The target is a ubiquinol-cytochrome C chaperone family protein from Ferrovibrio, or possibly one domain of it.

Target sequence: MPDSLDGRFDMIVLHTFLVMRRLRNIVGQGGDQLSQDLFDLLFADMDNNLREIGVGDLGVGKRVKKMAQAFYGRVEAYEAGLLATDDAILTDALTRNLYGTTQPALPNQLAMAAYMRFAGTQLAGQTDTKILAGNVVFPAAPA

Starting antibody Fv, with heavy (H:) and light (L:) chains each numbered sequentially: VH: QVQLVQSGGGLVKPGGSLRLSCAASGFTFFFLDDSWIRQAPGKGLEWVSDIFSITDYTEYADFVKGRLTISRDNVKNSMYLHMNSLRVEDTAVYYCARRLGNVSVWGQGTLVTVSA VL: EIVMTQSPGTLSLSPGETATLSCRASQMVDSNYLAWYQQRRGQAPRLLIYGASTRATDTPDRFRGSGSGTDFILTISRLEPEDFAVYYCQYQDVDDNTFGQGTKLEIK

A model of the two together, with the target as the first chain:
Amino acid sequence: MPDSLDGRFDMIVLHTFLVMRRLRNIVGQGGDQLSQDLFDLLFADMDNNLREIGVGDLGVGKRVKKMAQAFYGRVEAYEAGLLATDDAILTDALTRNLYGTTQPALPNQLAMAAYMRFAGTQLAGQTDTKILAGNVVFPAAPA
Amino acid sequence: QVQLVQSGGGLVKPGGSLRLSCAASGFTFFFLDDSWIRQAPGKGLEWVSDIFSITDYTEYADFVKGRLTISRDNVKNSMYLHMNSLRVEDTAVYYCARRLGNVSVWGQGTLVTVSA
Amino acid sequence: EIVMTQSPGTLSLSPGETATLSCRASQMVDSNYLAWYQQRRGQAPRLLIYGASTRATDTPDRFRGSGSGTDFILTISRLEPEDFAVYYCQYQDVDDNTFGQGTKLEIK
């Protein structure tokens, strides 16, 4: 697992995705709004990593919209990976979105894929009430 | 699956006002923006306005000139187009759309007729 | 502002033939945000292709999108009677939300 500022943020994104995926099963009780609120909180953290590229044509909305579009791509890649039964799609998504431009060893990719699937199962076993209250419990992440 | 159901519309005289509504249902991880698109009779599709999901940042086509205003009510999961100072050339079918990444879901369309 | 220009304006073909529809952007664009829509007479637009080449749900495999940069193509093989409709390309990114003027595919 990468140990860098970007690598720590990518782990936050991955865990945020797992919660959003769980919230999908809580239709009609504010799951959609909570999922959107979670993204809004994540945006404040992502803004810390911004360059000065928007100084001359600063539309806060345009910058946030661009970041949201990129984040959506990560979410869709992880979802496609989790829907597949073989790990090839998920490990490819992890390579692009967690390990950046590095080529991690296959055992690291497989360990992270196994973690994501296990965490998904653990979240599915927690009650809707606990999830909606923000009392989310994750298993320990690989070192 | 996300569905958009539109309401509102109808016949109004020039200078009049209407409010179009679009209710969303179904779950996604999150959506990027909501839009209004219109199509005058026998004409092509024309973008009207967007509203961003996170910050309520809005953009409008130049022809709008403050006459049409997009809004969203997150509690009702609904978007609106507030139409004022309507002109005959605003006669069109109006569609709402919700963008889910690279894919948009569209409402069924609502006819607005502006006629003296 | 990006302008999307479609050609031809009208294309007259028979069922079973292959249609080739063009959409040109006024400048280089990211193909991930290029979409194609079908609009049958009296109906709302229906998404066919997104990301320039990815078929939407329920889009038959005879519809194929291709292209990048400024030039994009929708190819419809083995035309069926229901395929005779108007087709629009759309480019929608952070800065732009624009449609081509449409190509009418009509029966010869």
């Amino acid at each position: 697992m990468p140990d860098s500022l970007d690598g720590r943020f990518d782990m936050i994104v991955l865990h945020t995705f797992l919660v959003m995926r769980r919230l999908r099963n809580i239709v009609g009780q504010g799951g959609d709004q909570l999922s959107q609120d979670l993204f809004d909180l994540l945006f404040a953290d992502m803004d810390n990593n911004l360059r000065e590229i928007g100084v001359g044509d600063l539309g806060v909305g345009k910058r946030v919209k661009k970041m949201a579009q990129a984040f959506y791509g990560r979410v869709e890649a992880y979802e496609a990976g989790l829907l597949a039964t073989d790990d090839a799609i998920l490990t490819d998504a992890l390579t692009r979105n967690l390990y950046g431009t590095t080529q991690p060893a296959l055992p690291n990719q497989l360990a992270m894929a196994a973690y994501m699937r296990f965490a998904g199962t653990q979240l599915a076993g927690q009650t809707d009430t606990k999830i909606l209250a923000g009392n989310v419990v994750f298993p320990a992440a690989p070192a | 699956q996300v569905q958009l159901v539109q309401s509102g519309g109808g016949l109004v005289k020039p200078g009049g006002s209407l409010r179009l509504s679009c209710a969303a249902s179904g779950f996604t991880f999150f959506f990027l923006d909501d839009s209004w698109i219109r199509q005058a009779p026998g004409k092509g599709l024309e973008w009207v306005s967007d509203i961003f999901s996170i910050t309520d940042y809005t953009e409008y086509a130049d022809f709008v000139k403050g006459r049409l205003t997009i809004s969203r009510d997150n509690v009702k999961n609904s978007m609106y187009l507030h139409m004022n100072s309507l002109r005959v050339e605003d006669t069109a079918v109006y569609y709402c759309a919700r963008r889910l990444g690279n894919v948009s879901v569209w409402g069924q369309g609502t006819l607005v007729t502006v006629s003296a | 502002e990006i302008v999307m220009t479609q050609s031809p304006g009208t294309l007259s073909l028979s069922p079973g033939e292959t249609a080739t529809l063009s959409c040109r952007a006024s400048q280089m664009v990211d193909s991930n945000y290029l979409a194609w829509y079908q609009q049958r007479r009296g109906q709302a637009p229906r998404l066919l292709i997104y990301g320039a080449s990815t078929r939407a749900t329920d889009t038959p495999d005879r519809f194929r999108g291709s292209g990048s940069g400024t030039d994009f193509i929708l190819t419809i093989s083995r035309l069926e009677p229901e395929d005779f409709a108007v087709y629009y390309c759309q480019y929608q990114d952070v800065d732009d939300n624009t449609f081509g003027q449409g190509t009418k595919l009509e029966i010869k």

All structures and binding effects here are computer predictions, not measurements.

Q: Is the binder predicted to attach to the target better after H:F52H/L:V94N?

A: No, about as before. H:F52 lies against target residues V64, K65 and A68 (target residues carry no prefix), while histidine keeps only K65. In CDR-L3, asparagine gives up valine's contact with K66 but hydrogen-bonds to the K65 backbone. Elsewhere, H:D33 loses its salt bridge to K65 and H:R99 gains a hydrogen bond to Q69. Gains and losses may cancel, and the starting design remains the parent.

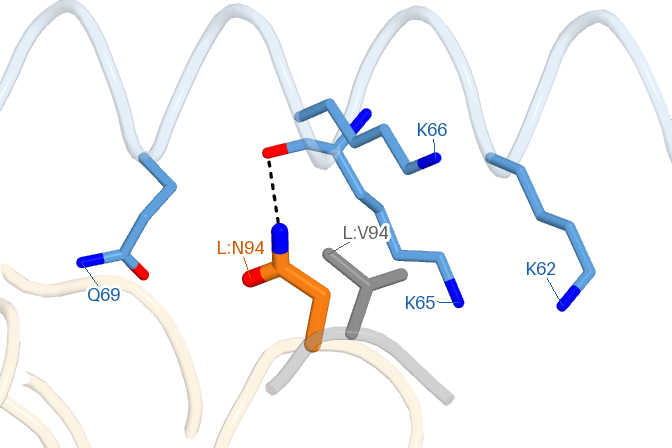
L:V94N beside K62, K65, K66 and Q69, with the old side chain gray, the new one orange and target residues blue. Dashes in these pictures mark polar contacts in a single prediction; a bond that most other predictions lack is treated as absent in the text.

Q: What is the expected outcome of L:Y33Q relative to the parent?

A: Binding is likely comparable. The CDR-L1 tyrosine rests on Q69, which glutamine only grazes, and H:I54 picks up A44. The ring seems dispensable, but the substitution brings no advantage and is dropped.

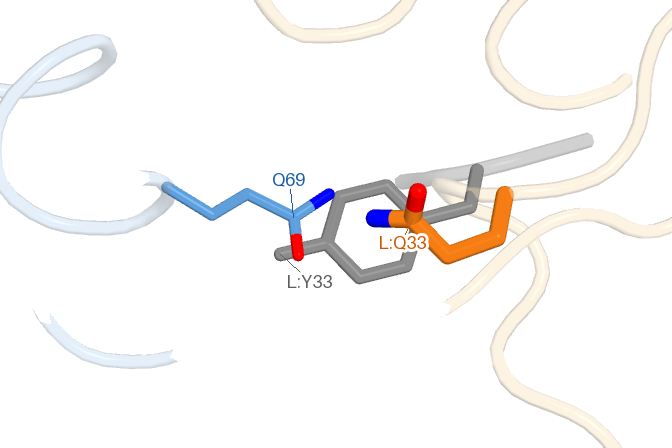
L:Y33Q next to Q69.

Q: Does H:F52L weaken or strengthen the modelled grip?

A: Neither, it is essentially unchanged. The smaller leucine in CDR-H2 holds K65 but loses V64 and A68, while H:E59 forms a salt bridge with K65. A nonaromatic hydrophobic side chain appears adequate here, perhaps helped by that new charge pair. The parent stays.

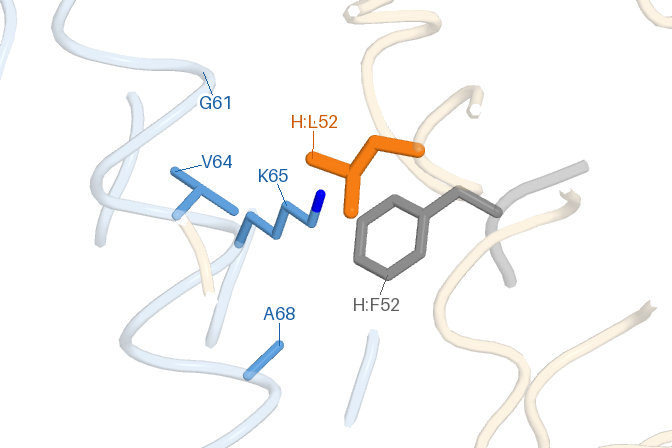
H:F52L with G61, V64, K65 and A68.

Q: How would you characterise the predicted effect of H:E59W on binding?

A: Neutral. The CDR-H2 glutamate only brushes K62, whereas tryptophan lies against K65. Nearby, H:Y57 trades its K62 contact for a hydrogen bond to R51. The large ring seems to rearrange contacts without net benefit, and is not kept.

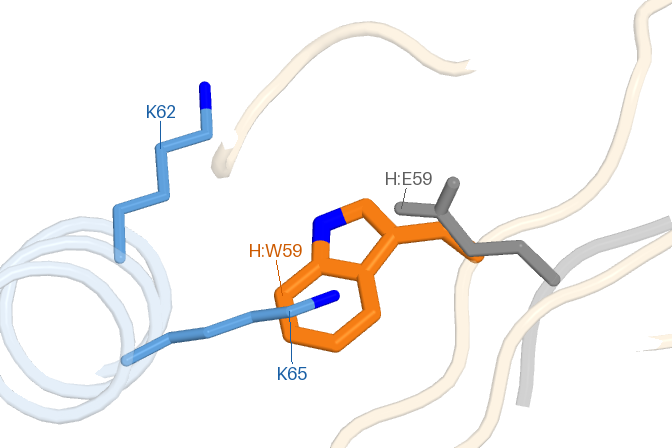
H:E59W near K62 and K65.

Q: Is H:F52L/H:S53I expected to strengthen the binder's hold?

A: No, it stays roughly where it was. Leucine now reaches V64 as well as K65, though not A68, and H:E59 again pairs with K65. Isoleucine skims Q36 just as serine does, so its extra hydrophobic bulk apparently finds little to cover. Neither substitution is retained.

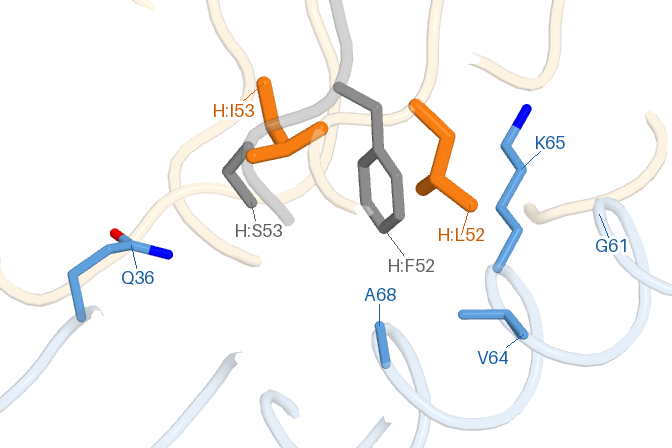
H:F52L/H:S53I with Q36, V64, K65 and A68.

Q: After H:F31T, does the binder attach better in the model?

A: Yes, it attaches better. In CDR-H1, phenylalanine's notable contact is a hydrogen bond to Q36 made through the backbone, which needs no ring. Threonine only lightly touches Q36, F39 and Y72. Around it, H:F30 gains a backbone hydrogen bond to Y72 and H:N102 bonds to E76, while H:F29 leaves F17 and R21. The benefit is probably indirect, with a smaller side chain letting the loop settle differently. This design becomes the parent.

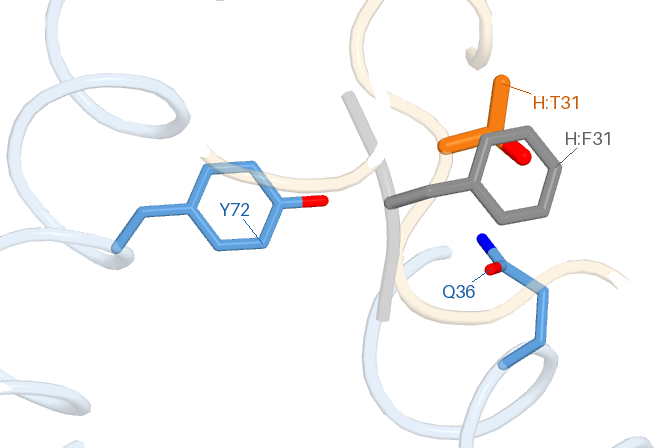
H:F31T beside Q36 and Y72.

Q: How is L:Y50R expected to compare with this new parent?

A: Likely comparable. The framework tyrosine is barely in reach of E76, and arginine forms a salt bridge with it. The charges match, but a surface ion pair may recover little more than it costs to displace water. The substitution is left behind.

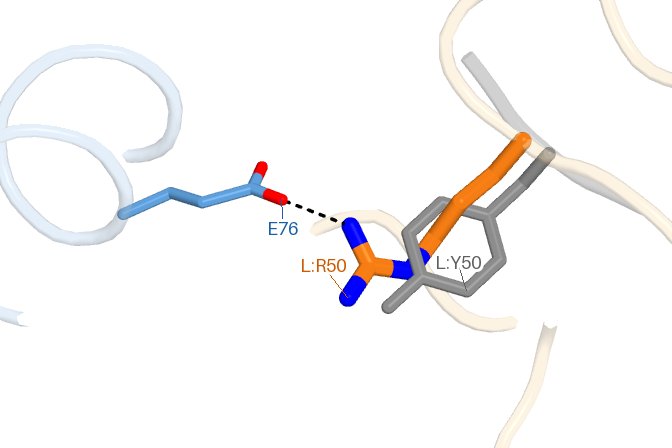
L:Y50R facing E76.

Q: Is H:D33N predicted to tighten or loosen the grip?

A: It loosens it. The CDR-H1 aspartate sits against K65 and forms a salt bridge, while asparagine has no lasting target contact. The binder shifts: H:F52 leaves V64 and A68, and H:Y57 leaves K62, although H:F27 and H:F29 gain contacts. Since the two side chains are similar in size, the charge probably helps position the binder. Still, the first trial loses this bridge without a net penalty, so context seems to matter. H:D33 stays.

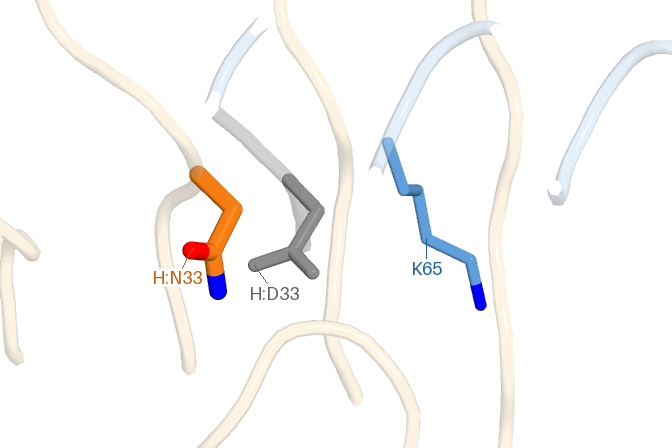
H:D33N next to K65.

Q: What effect does H:F29H/H:F52W have on computed binding?

A: A neutral one. In CDR-H1, histidine loses phenylalanine's contact with D32 and just grazes Q36. Tryptophan keeps V64, K65 and A68 and extends to F43, so there is room for a larger ring. One substitution might offset the other, but this trial cannot separate them. The parent is unchanged.

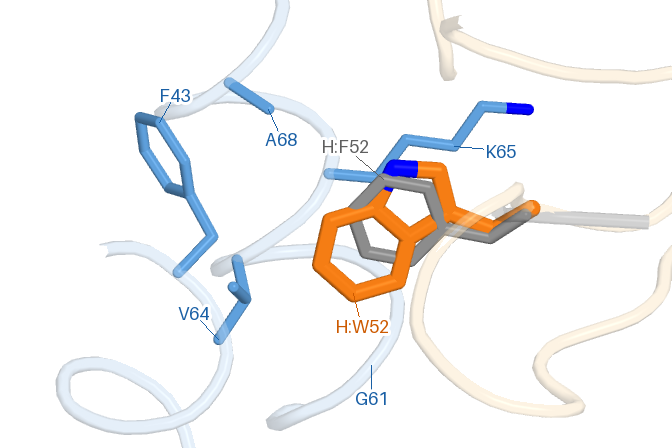
H:F52W with F43, V64, K65 and A68.

Q: Does H:F52Q strengthen the predicted hold on the target?

A: No, it gets weaker. Glutamine contacts G61 and K65 and hydrogen-bonds to the G61 backbone, but abandons V64 and A68. The backbone bond from H:F30 to Y72 also disappears. Designs with leucine, histidine or tryptophan here keep pace with their parents, which suggests that a ring or hydrophobic group suits this patch better than a flexible polar amide. Phenylalanine is retained.

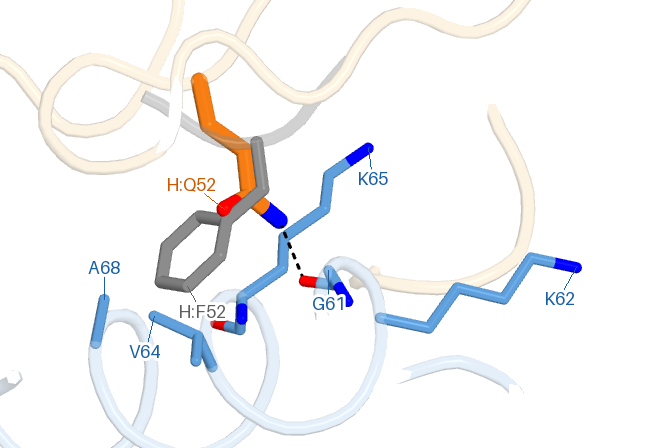
H:F52Q among G61, K62, V64, K65 and A68.

Q: Would the binder be expected to attach better with H:R99S/L:Y50W?

A: No, less well. Serine in CDR-H3 removes a positive charge near K65 but makes no stable target contact, and tryptophan presses on E76, which tyrosine hardly reaches. Both sound helpful, so the contacts do not explain the decline. Arginine may support its loop, or the bulky ring may suit the acidic E76 poorly. Both substitutions are discarded.

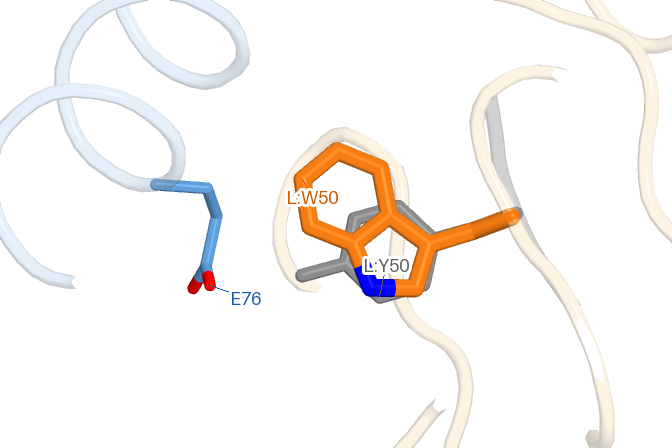
L:Y50W near E76, with the old binder laid onto the new pose.

Q: What is the expected outcome of H:S53H/H:I54A against the parent?

A: Binding is likely improved. In this parent, H:S53 has no steady partner, whereas histidine lies against Q36 and hydrogen-bonds to both Q36 and D40. Alanine touches F39 and D40, in place of isoleucine's F39 and F43. H:F30 also gains F71 and H:F52 gains F39, although the H:N102 bond to E76 goes. A polar ring beside a small neighbour plausibly lets CDR-H2 fit this helix more closely, but neither substitution can be credited alone. Both pass into the new parent.

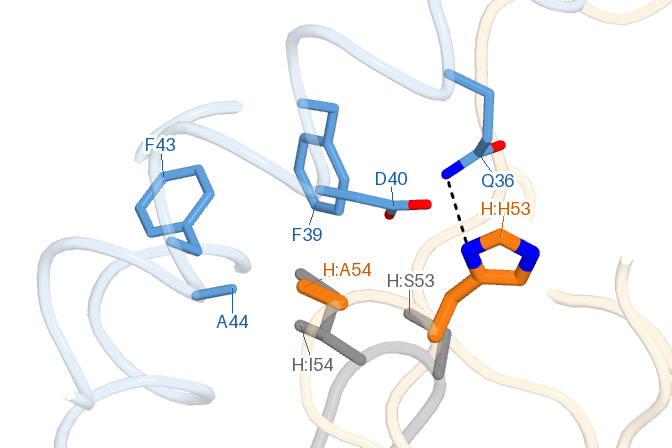
H:S53H/H:I54A with Q36, F39, D40, F43 and A44.

Q: Does H:F30M/H:A54K weaken or strengthen the computed grip?

A: It weakens it. H:F30 nestles among M20, F39, F71 and Y72, with a backbone bond to Y72. Methionine touches only Y72 and V75. Lysine keeps F39 and forms a salt bridge with D40, but the backbone bonds from H:F29 to S35 and H:T31 to Q36 are lost. Taking the ring out of an aromatic cluster is a plausible cause, though crowding by lysine could contribute. The parent stands.

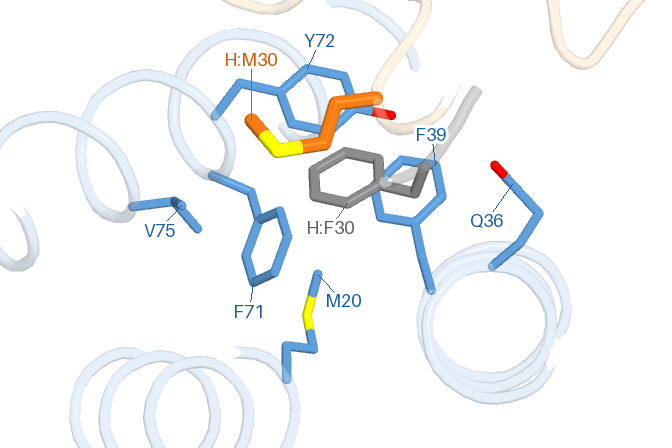
H:F30M with M20, F39, F71, Y72 and V75.

Q: How would you describe the modelled effect of L:D30N?

A: Neutral, with binding unaltered. Neither side chain at this CDR-L1 position makes steady contact with the target, so the charge probably matters little. The bonds from H:F29 to S35 and H:R99 to Q69 drop out without evident cost. The substitution is not adopted.

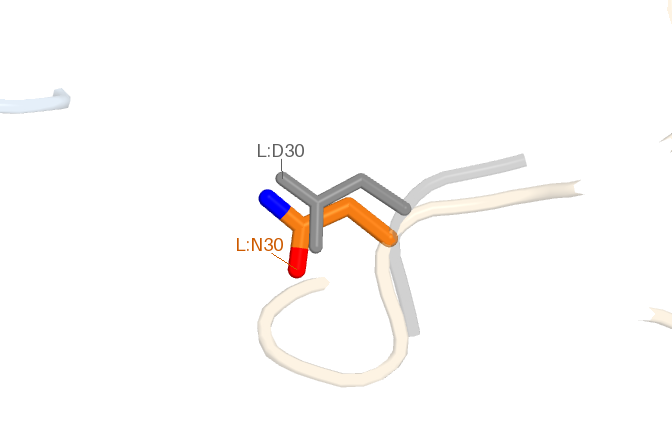
L:D30N, with no target residue close enough to draw.

Q: Is L:Q92H predicted to strengthen the binder's hold?

A: No, it stays about the same. Glutamine and histidine in CDR-L3 both merely brush Q69, so swapping one polar group for another seems to offer nothing new. The parent is kept.

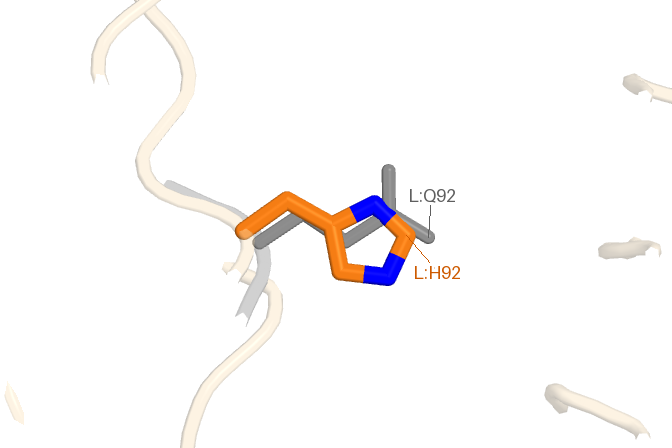
L:Q92H, with no target residue near enough to be shown.

The best design overall carries H:F31T/H:S53H/H:I54A. It is predicted to bind far better than the starting design, with moderate confidence in the modelled interface.

Final sequence: VH: QVQLVQSGGGLVKPGGSLRLSCAASGFTFFTLDDSWIRQAPGKGLEWVSDIFHATDYTEYADFVKGRLTISRDNVKNSMYLHMNSLRVEDTAVYYCARRLGNVSVWGQGTLVTVSA VL: EIVMTQSPGTLSLSPGETATLSCRASQMVDSNYLAWYQQRRGQAPRLLIYGASTRATDTPDRFRGSGSGTDFILTISRLEPEDFAVYYCQYQDVDDNTFGQGTKLEIK

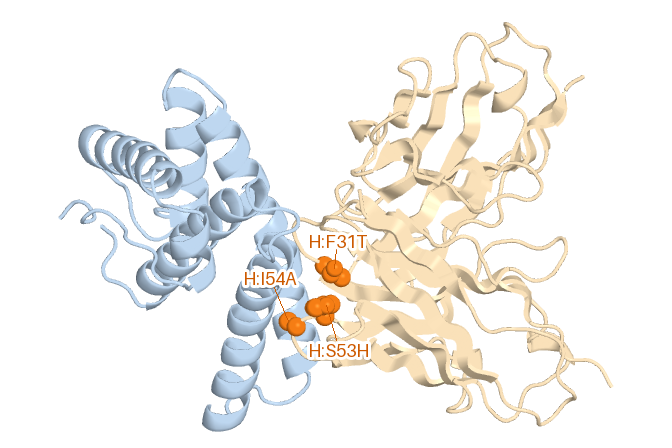
The whole final complex, with the target pale blue, the binder pale orange and side chains that differ from the start as orange spheres.

The predictions favor a binder that covers this target's hydrophobic helical surface while pairing with the polar residues around it. Phenylalanine at H:30 fits among M20, F39, F71 and Y72, with H:F29 alongside on M20, R24 and V75. A ring or hydrophobic side chain at H:52 covers the patch around V64, K65 and A68. Near Q36 and D40, the favored arrangement is small and polar at H:31, where threonine bonds to Q36 in the final model, and a hydrogen-bonding histidine at H:53 together with alanine at H:54.

The target's lysines call for acidic partners. H:D33 and H:D50 pair with K65, H:E59 with K62, and L:D95 with K62 and K66, although only H:D33 is tested by a simple removal of charge.

The predictions argue against neutralising H:D33, placing glutamine at H:52, or introducing H:F30M/H:A54K or H:R99S/L:Y50W, where the blame within each pair is unresolved. The light-chain substitutions tried offer no predicted gain, and a new salt bridge or bulkier side chain is not enough by itself to improve a design.